# Fitting a minibinder to the sigma-E factor

How can a small protein cover an oily surface that is crowded with charges? This site on the RNA polymerase sigma-E factor from Actinomycetes mixes leucines, methionine and tyrosines with arginines and glutamates. Burying nonpolar groups is generally favorable, but stripping water from a charge is costly unless a partner takes its place.

Target sequence: MTFDDFVATRLRELLRYATVLSCDPHLAEDIVQEVLIRAQSRWRRIEALGSPQHYVRRMVTNEFLSWRRRRAARDVSVPPDSLGVLAGADRDQITAFDERDAMLARIARLPPRQRAALVLRYYEGLAHAEIAAIMRCSEGTARSHLSRALAALRIETASEAPVATRVGGER

Starting minibinder, 76 residues: MRSEEERAEGSQMIRFLYQLGLYLFKDALEEGASRESVEEALRFFERVYDDFEDEMTEEQREAFEEIIRELRRKLQ

Folding the sequences together gives this model.
């Protein structure tokens, strides 16, 4: 399979994956663009590994985690309001404020490593040891990230959000 | 004896994972989806089902079983 064929068939999926990780469609585009540039230059090696879609998705995960470290390490820290911007990008459009927006808002409140563990477990179907290898942590730490993500999803409800989320519950 | 609140908490997480799957695998649920996309979607819903079947309401269990059957049918 050529690189161009891969992009043609997998780009939309990669963008959705990156959007879930970053909770920001604009950042998701930047991450996927960076990853695809790198993947193109290494395509021969990546294809030879036998699972290019899994490898490229791992590149997206790693780039997102790297971006978070760079942002946290710089004095260009974004104020708490910019976390609202990450979640609020979809908020500016009423038609986008349905179940999709509620789901994205809930996942956005997870710490980045907990989001990564969740999607690696369920989207990639990885065992805890494989998640730990990707996230460069112990298996116990990976299990803890996932357990905390799931616990947060049990407790948090959209009904505690602003009044707008209540409007959708009338049926 | 488990409370209604405890069932509601588990139900909310399971509902979230179902909606996440619908979002992530939008293309796999459409007509003409690639075999690979359908296989990946099936893996997602089967993983959630396997991990949380004991916590699902009857309605949720039926919903997961139905989408799994549909995806399996697409793979024929």
């Amino acid at each position: 399979m050529t690189f161009d064929d891969f992009v043609a068939t997998r780009l939309r999926e990669l963008l959705r994956y990156a959007t879930v990780l970053s909770c920001d469609p604009h950042l998701a585009e930047d991450i996927v663009q960076e990853v695809l540039i790198r993947a193109q230059s290494r395509w021969r090696r990546i294809e030879a590994l036998g699972s290019p879609q899994h490898y490229v998705r791992r590149m997206v995960t790693n780039e997102f985690l790297s971006w978070r470290r760079r942002r946290a390490a710089r004095d260009v820290s974004v104020p708490p309001d910019s976390l609202g911007v990450l979640a609020g990008a979809d908020r500016d459009q009423i038609t986008a404020f349905d179940e999709r927006d509620a789901m994205l808002a809930r996942i956005a409140r997870l710490p980045p490593r907990q989001r990564a563990a969740l999607v690696l477990r369920y989207y990639e179907g990885l065992a805890h040891a494989e998640i730990a290898a990707i996230m460069r942590c112990s298996e116990g730490t990976a299990r803890s990230h996932l357990s905390r993500a799931l616990a947060a999803l049990r407790i948090e409800t959209a009904s505690e959000a602003p009044v707008a989320t209540r409007v959708g519950g009338e049926r | 004896m488990r409370s209604e609140e405890e069932r509601a908490e588990g139900s909310q997480m399971i509902r979230f994972l179902y909606q996440l799957g619908l979002y992530l695998f939008k293309d796999a649920l459409e007509e003409g989806a690639s075999r690979e996309s359908v296989e990946e979607a099936l893996r997602f819903f089967e993983r959630v089902y396997d991990d949380f079947e004991d916590e699902m309401t009857e309605e949720q269990r039926e919903a997961f079983e139905e989408i799994i059957r549909e995806l399996r049918r697409k793979l024929q």

All structures and outcomes here were computed from models of the interface, not measured. Each design was made by editing the parent, the best binder up to that point.

## The first helix and its neighbors

The first design combined F to L at position 16, Y to Q at position 23 and E to D at position 55, and was predicted to bind far less readily. In the parent, F16 lay against target M103, R106, I107 and L153, Y23 against target R16, V20, R100 and M103, and E55 paired with target R154. The variant could not be placed reliably, so its own contacts were unknown.

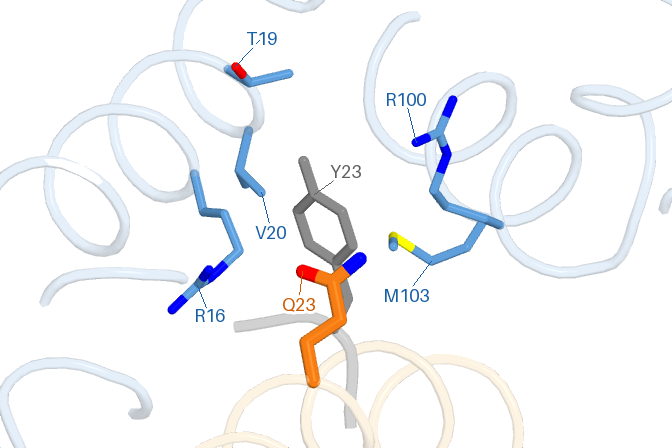
Y to Q at position 23, overlaid on the parent's pose near target R16, V20, R100 and M103, with the old side chain gray, the new one orange and target residues blue. Only one of the repeated predictions is pictured each time, with dashes for its possible hydrogen bonds; a bond that most other predictions lack is treated as absent in the text.

For F to R at position 25, D to W at position 27 and D to L at position 51, the computed result was a large loss. No dependable complex emerged. The parent's F25 had touched target Y123, while its D27 formed salt bridges with target R12 and R16, and its D51 with target R121. Removing two acids and adding a base plausibly suited these arginines poorly.

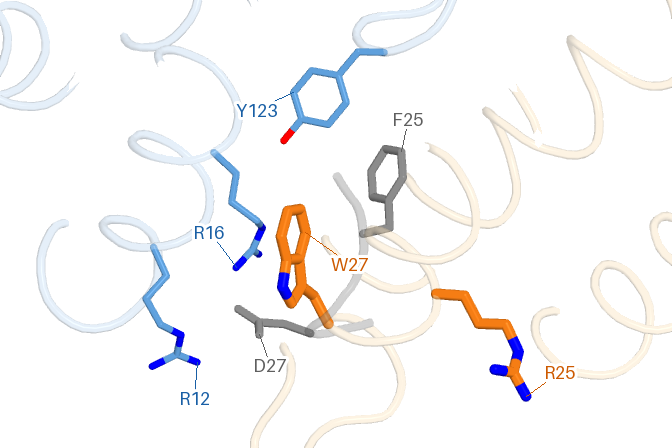
D to W at position 27 and F to R at position 25, on the parent's pose beside target R12, R16 and Y123.

Together, L to M at position 24, D to N at position 27 and D to S at position 51 were predicted to weaken binding greatly. The pose was uncertain. Methionine preserved the oily character that binder L24 had offered target V20 and Y123, so suspicion fell more on the neutralized acids.

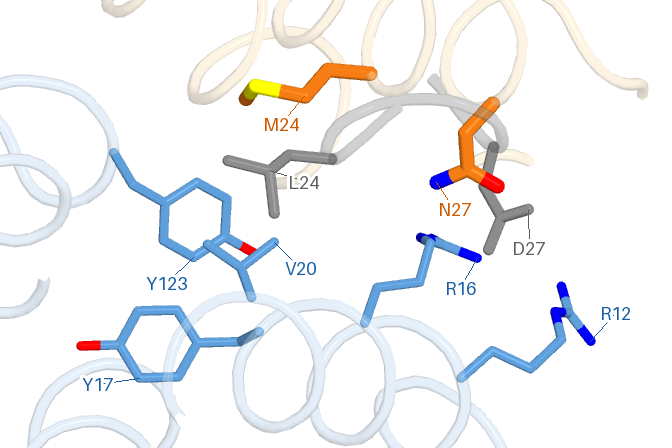
L to M at position 24 and D to N at position 27, on the parent's pose near target R12, R16, V20 and Y123.

The lone edit Y to G at position 23 was classed as sharply lowering predicted affinity, and left no trustworthy pose. Glycine removed the ring that had spanned target R16, V20, R100 and M103. It also tends to destabilize helices, so both packing and shape may have suffered.

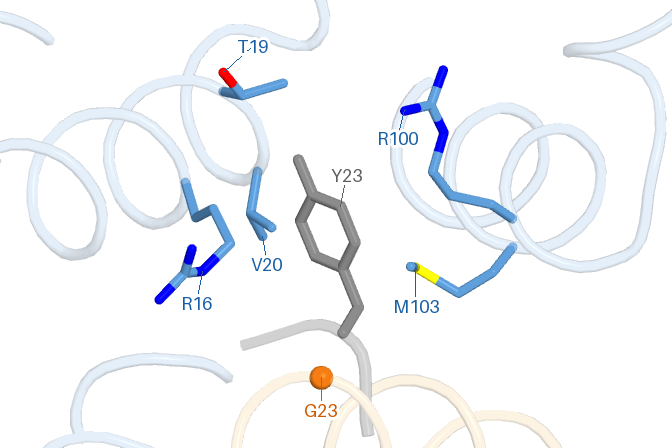
Y to G at position 23, on the parent's pose among target R16, V20, R100 and M103.

With Q to H at position 19, Y to L at position 23 and E to Q at position 36, the binder was expected to engage much less readily. The parent's Q19 had met target E99, and its E36 target Q53. Leucine favors helices, hinting that position 23 needed more than helix stability, but the companion edits and an unresolved pose left this tentative.

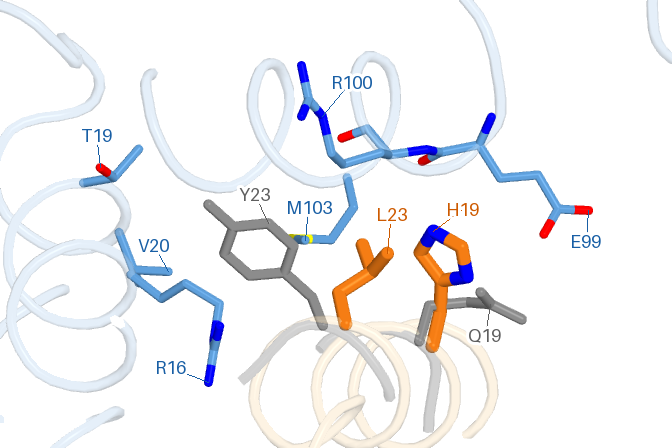
Y to L at position 23 and Q to H at position 19, on the parent's pose near target R16, E99 and M103.

Combining L to H at position 24, R to Y at position 47 and D to N at position 51 gave a large loss in modelled binding, with no reliable placement. Binder R47 had sat near the like charge of target R121. Any relief from removing it was perhaps outweighed by putting a polar ring against target V20 and taking away R121's acidic partner.

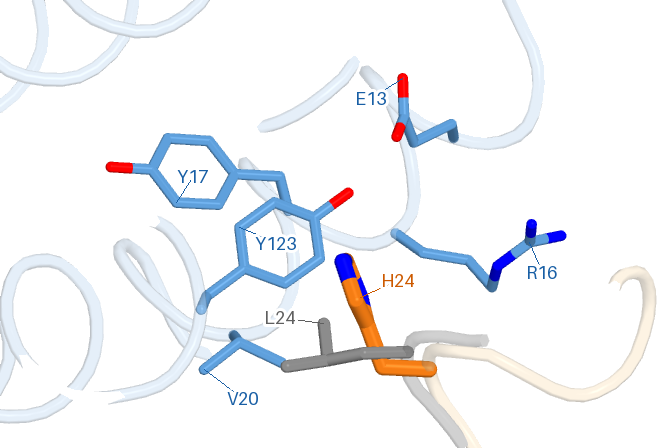
L to H at position 24, on the parent's pose near target Y17, V20 and Y123.

## Along the target's nonpolar surface

The edits M to D at position 13, F to L at position 44 and D to Q at position 51 were predicted to weaken binding. Binder D13 gained a salt bridge to target R154 but lost methionine's contact with target L153. Binder L44 still met target Y122 and Y123, whereas Q51 only grazed target R121 and Y122. The new charge pair apparently did not repay these losses.

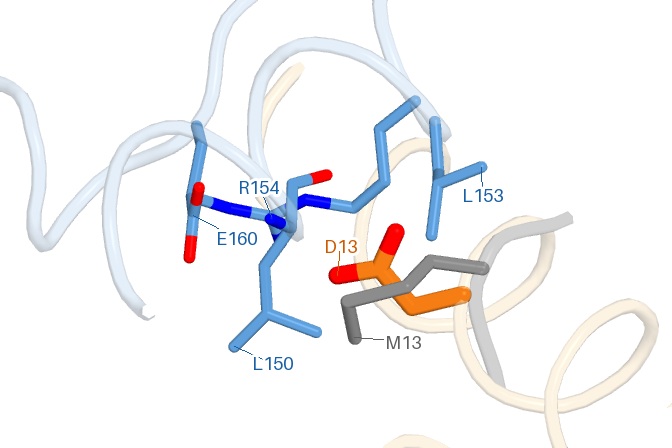
M to D at position 13, with target L150, L153 and R154.

The design carrying Y to L at position 23, K to L at position 26 and D to F at position 51 was rated far lower in predicted affinity. Its pose was unresolved. Binder K26 had scarcely reached target R16, making the loss of the tyrosine or the aspartate a likelier cause.

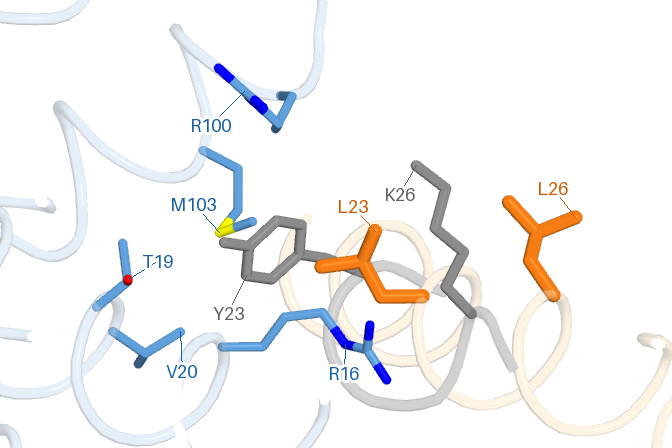
Y to L at position 23 and K to L at position 26, on the parent's pose near target R16, V20 and M103.

Given F to V at position 16 alone, the binder was predicted to bind more readily. Valine kept contact with target R106, I107 and L153 but gave up M103, while binder D27 drew near the like-charged target E13. These contacts did not explain the gain, though a smaller side chain may have eased crowding. This design replaced the starting sequence as parent.

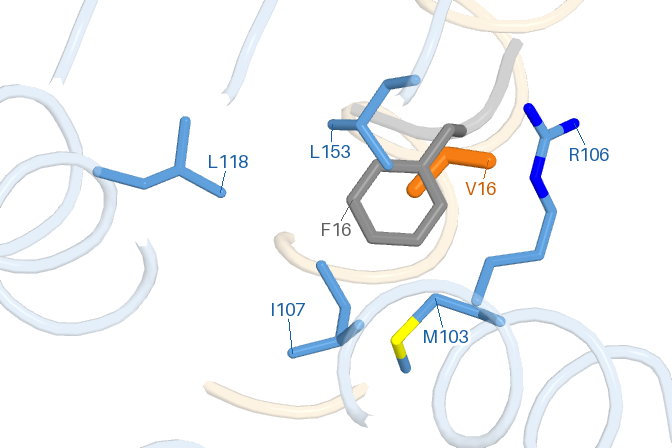
F to V at position 16, with target M103, R106, I107 and L153.

For G to A at position 10, S to A at position 11 and Q to N at position 12, the computed result was a gain over the parent. Binder Q12 had rested on target T157; N12 instead hydrogen-bonded to the backbone of target R154. Binder M13 gained a backbone hydrogen bond with target L153, binder D27 left target E13, and binder R15 lost a salt bridge to target E99. The alanines made little or no contact but may have steadied the helix. All three edits were carried forward.

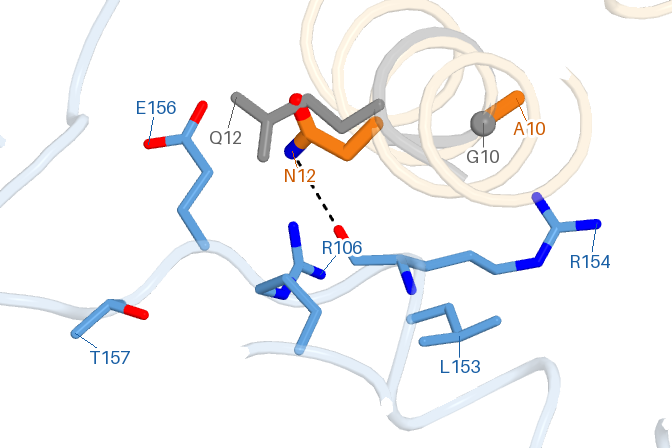
Q to N at position 12 and G to A at position 10, with target L153, R154 and T157.

Making E to Q at position 9, L to G at position 17 and L to R at position 20 was predicted to weaken binding severely, and no credible pose resulted. Binder L20 had nestled against target V20 and M103, probably a poor place for a charge. Glycine may also have loosened the helix.

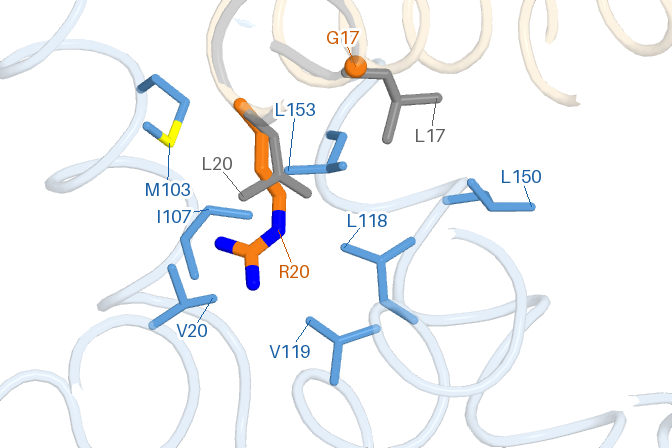
L to R at position 20 and L to G at position 17, on the parent's pose near target V20, M103 and L118.

The edit R to K at position 15 was classed as roughly preserving predicted affinity. Both side chains were positive and merely brushed target E99, consistent with so little change. The parent was retained.

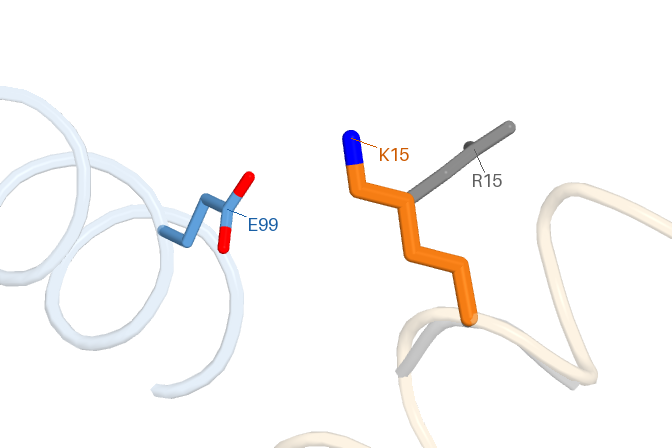
R to K at position 15, with target E99.

With E to R at position 9, L to F at position 20 and F to L at position 44, the binder was expected to bind far less readily. Each position kept its partners, and binder F20 also reached target V119. Despite some new contacts elsewhere, hydrogen bonds were lost, including that from binder M13 to target L153. The bulkier ring may have shifted the binder, or R9 may have been repelled by target R154.

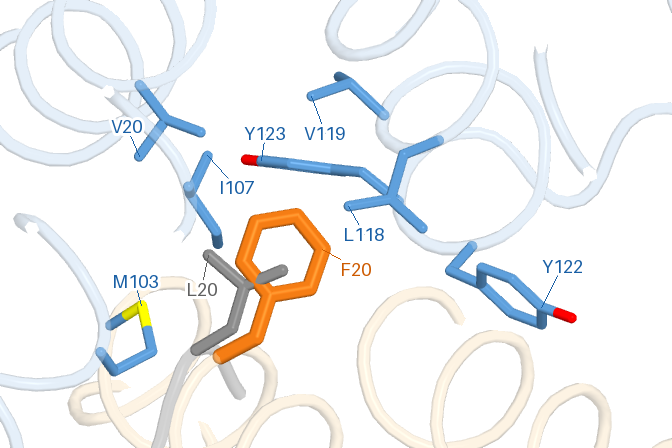
L to F at position 20, with target V20, M103 and V119.

## The binder's loop and flanking helices

Combining R to M at position 2, F to N at position 25 and E to P at position 31 produced a gain in modelled binding. Binder N25 touched target Y123 as phenylalanine had, and the other two positions had no persistent contact, so the interface offered no clear explanation. Proline might have stiffened the loop. This design became the parent.

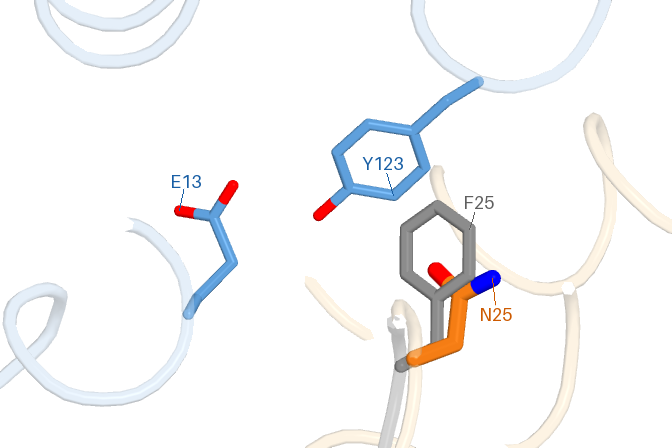
F to N at position 25, with target E13 and Y123.

The edits L to I at position 17, E to N at position 30 and E to D at position 55 were predicted to weaken binding greatly. Binder I17 lost leucine's contact with target L118, and salt bridges to target R12 and R154 vanished at binder positions 30 and 55, respectively. Aspartate kept the charge but, being one carbon shorter, probably lacked the reach.

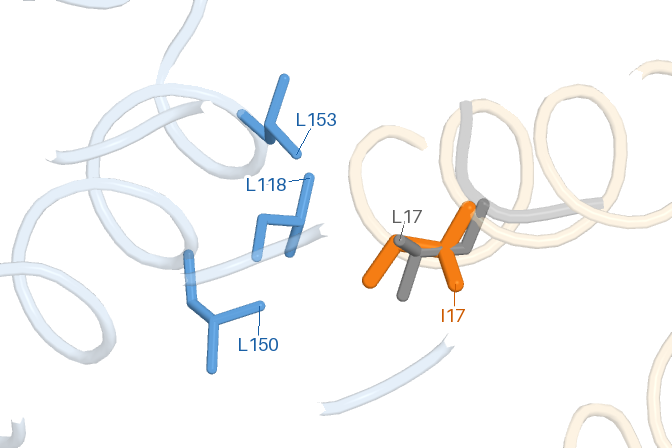
L to I at position 17, with target L118, L150 and L153.

The design with E to D at position 30, S to W at position 37 and D to Q at position 51 was rated about level in predicted affinity, and was not kept. Salt bridges to target R12 and R121 disappeared, although binder Q51 still hydrogen-bonded to target Y122. Binder W37 spread across target T9, R10 and E13, possibly compensating.

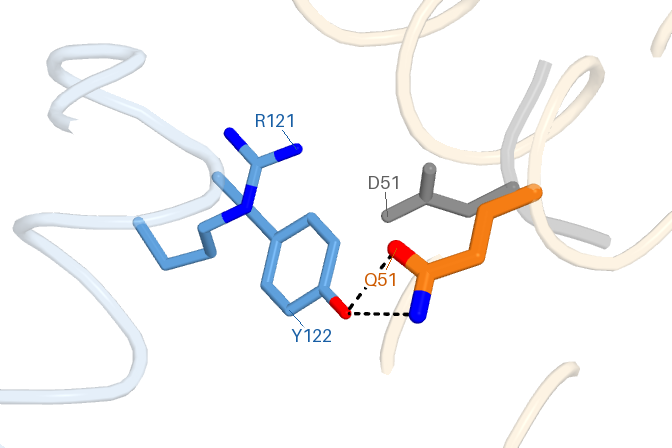
D to Q at position 51, with target R121 and Y122.

After M to F at position 13, N to Q at position 25 and F to E at position 52, the binder was predicted to bind much less readily. Binder F13 kept methionine's neighbors but lost the backbone hydrogen bond to target L153, while Q25 still touched target Y123. Binder E52 traded packing against target Y122 and L150 for a hydrogen bond to Y122, perhaps partly burying a charge.

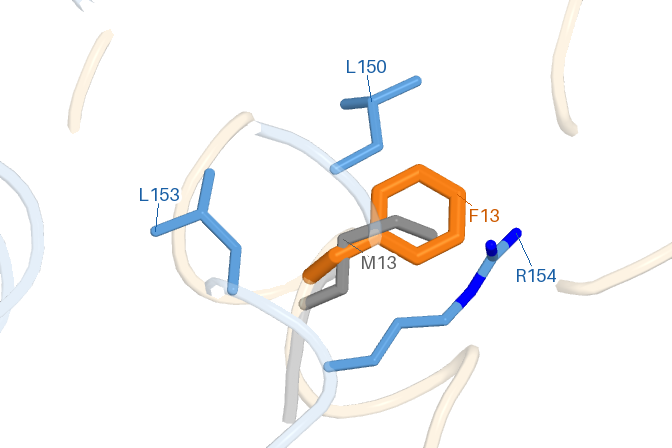
M to F at position 13, with target L150, L153 and R154.

## The whole interface

The best design carried A10, A11, N12, V16, M2, N25 and P31. Its interface was confidently modelled, and its predicted binding was far better than the start's.

Final sequence: MMSEEERAEAANMIRVLYQLGLYLNKDALEPGASRESVEEALRFFERVYDDFEDEMTEEQREAFEEIIRELRRKLQ

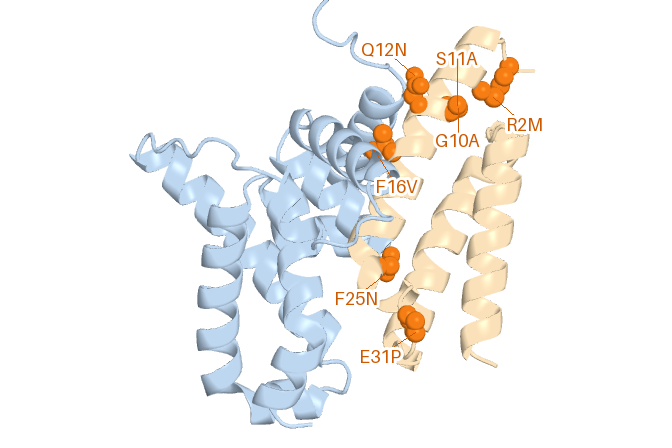
The final complex, with the target pale blue, the binder pale orange and side chains that differ from the start as orange spheres.

The predictions favored a nonpolar stripe along the binder's first helix: M13, a compact V16, leucines at 17, 20 and 24, and tyrosine at 23. On the second helix, aromatic F44 and F52 covered target Y122. Among these positions, only 16 and 23 were tested alone, so the other preferences were inferred from combined edits.

Around that core, the favored design used N12 to hydrogen-bond to the target backbone and set acids against target arginines, through binder D27, E30, E36, E40, D51 and E55, although E30 and D51 were replaceable in one combination. The predictions argued against losing the ring at binder position 23, placing charges or bulkier rings at 13 and 20, charging 52, introducing glycine into the first helix, or removing salt bridges with nothing to compensate.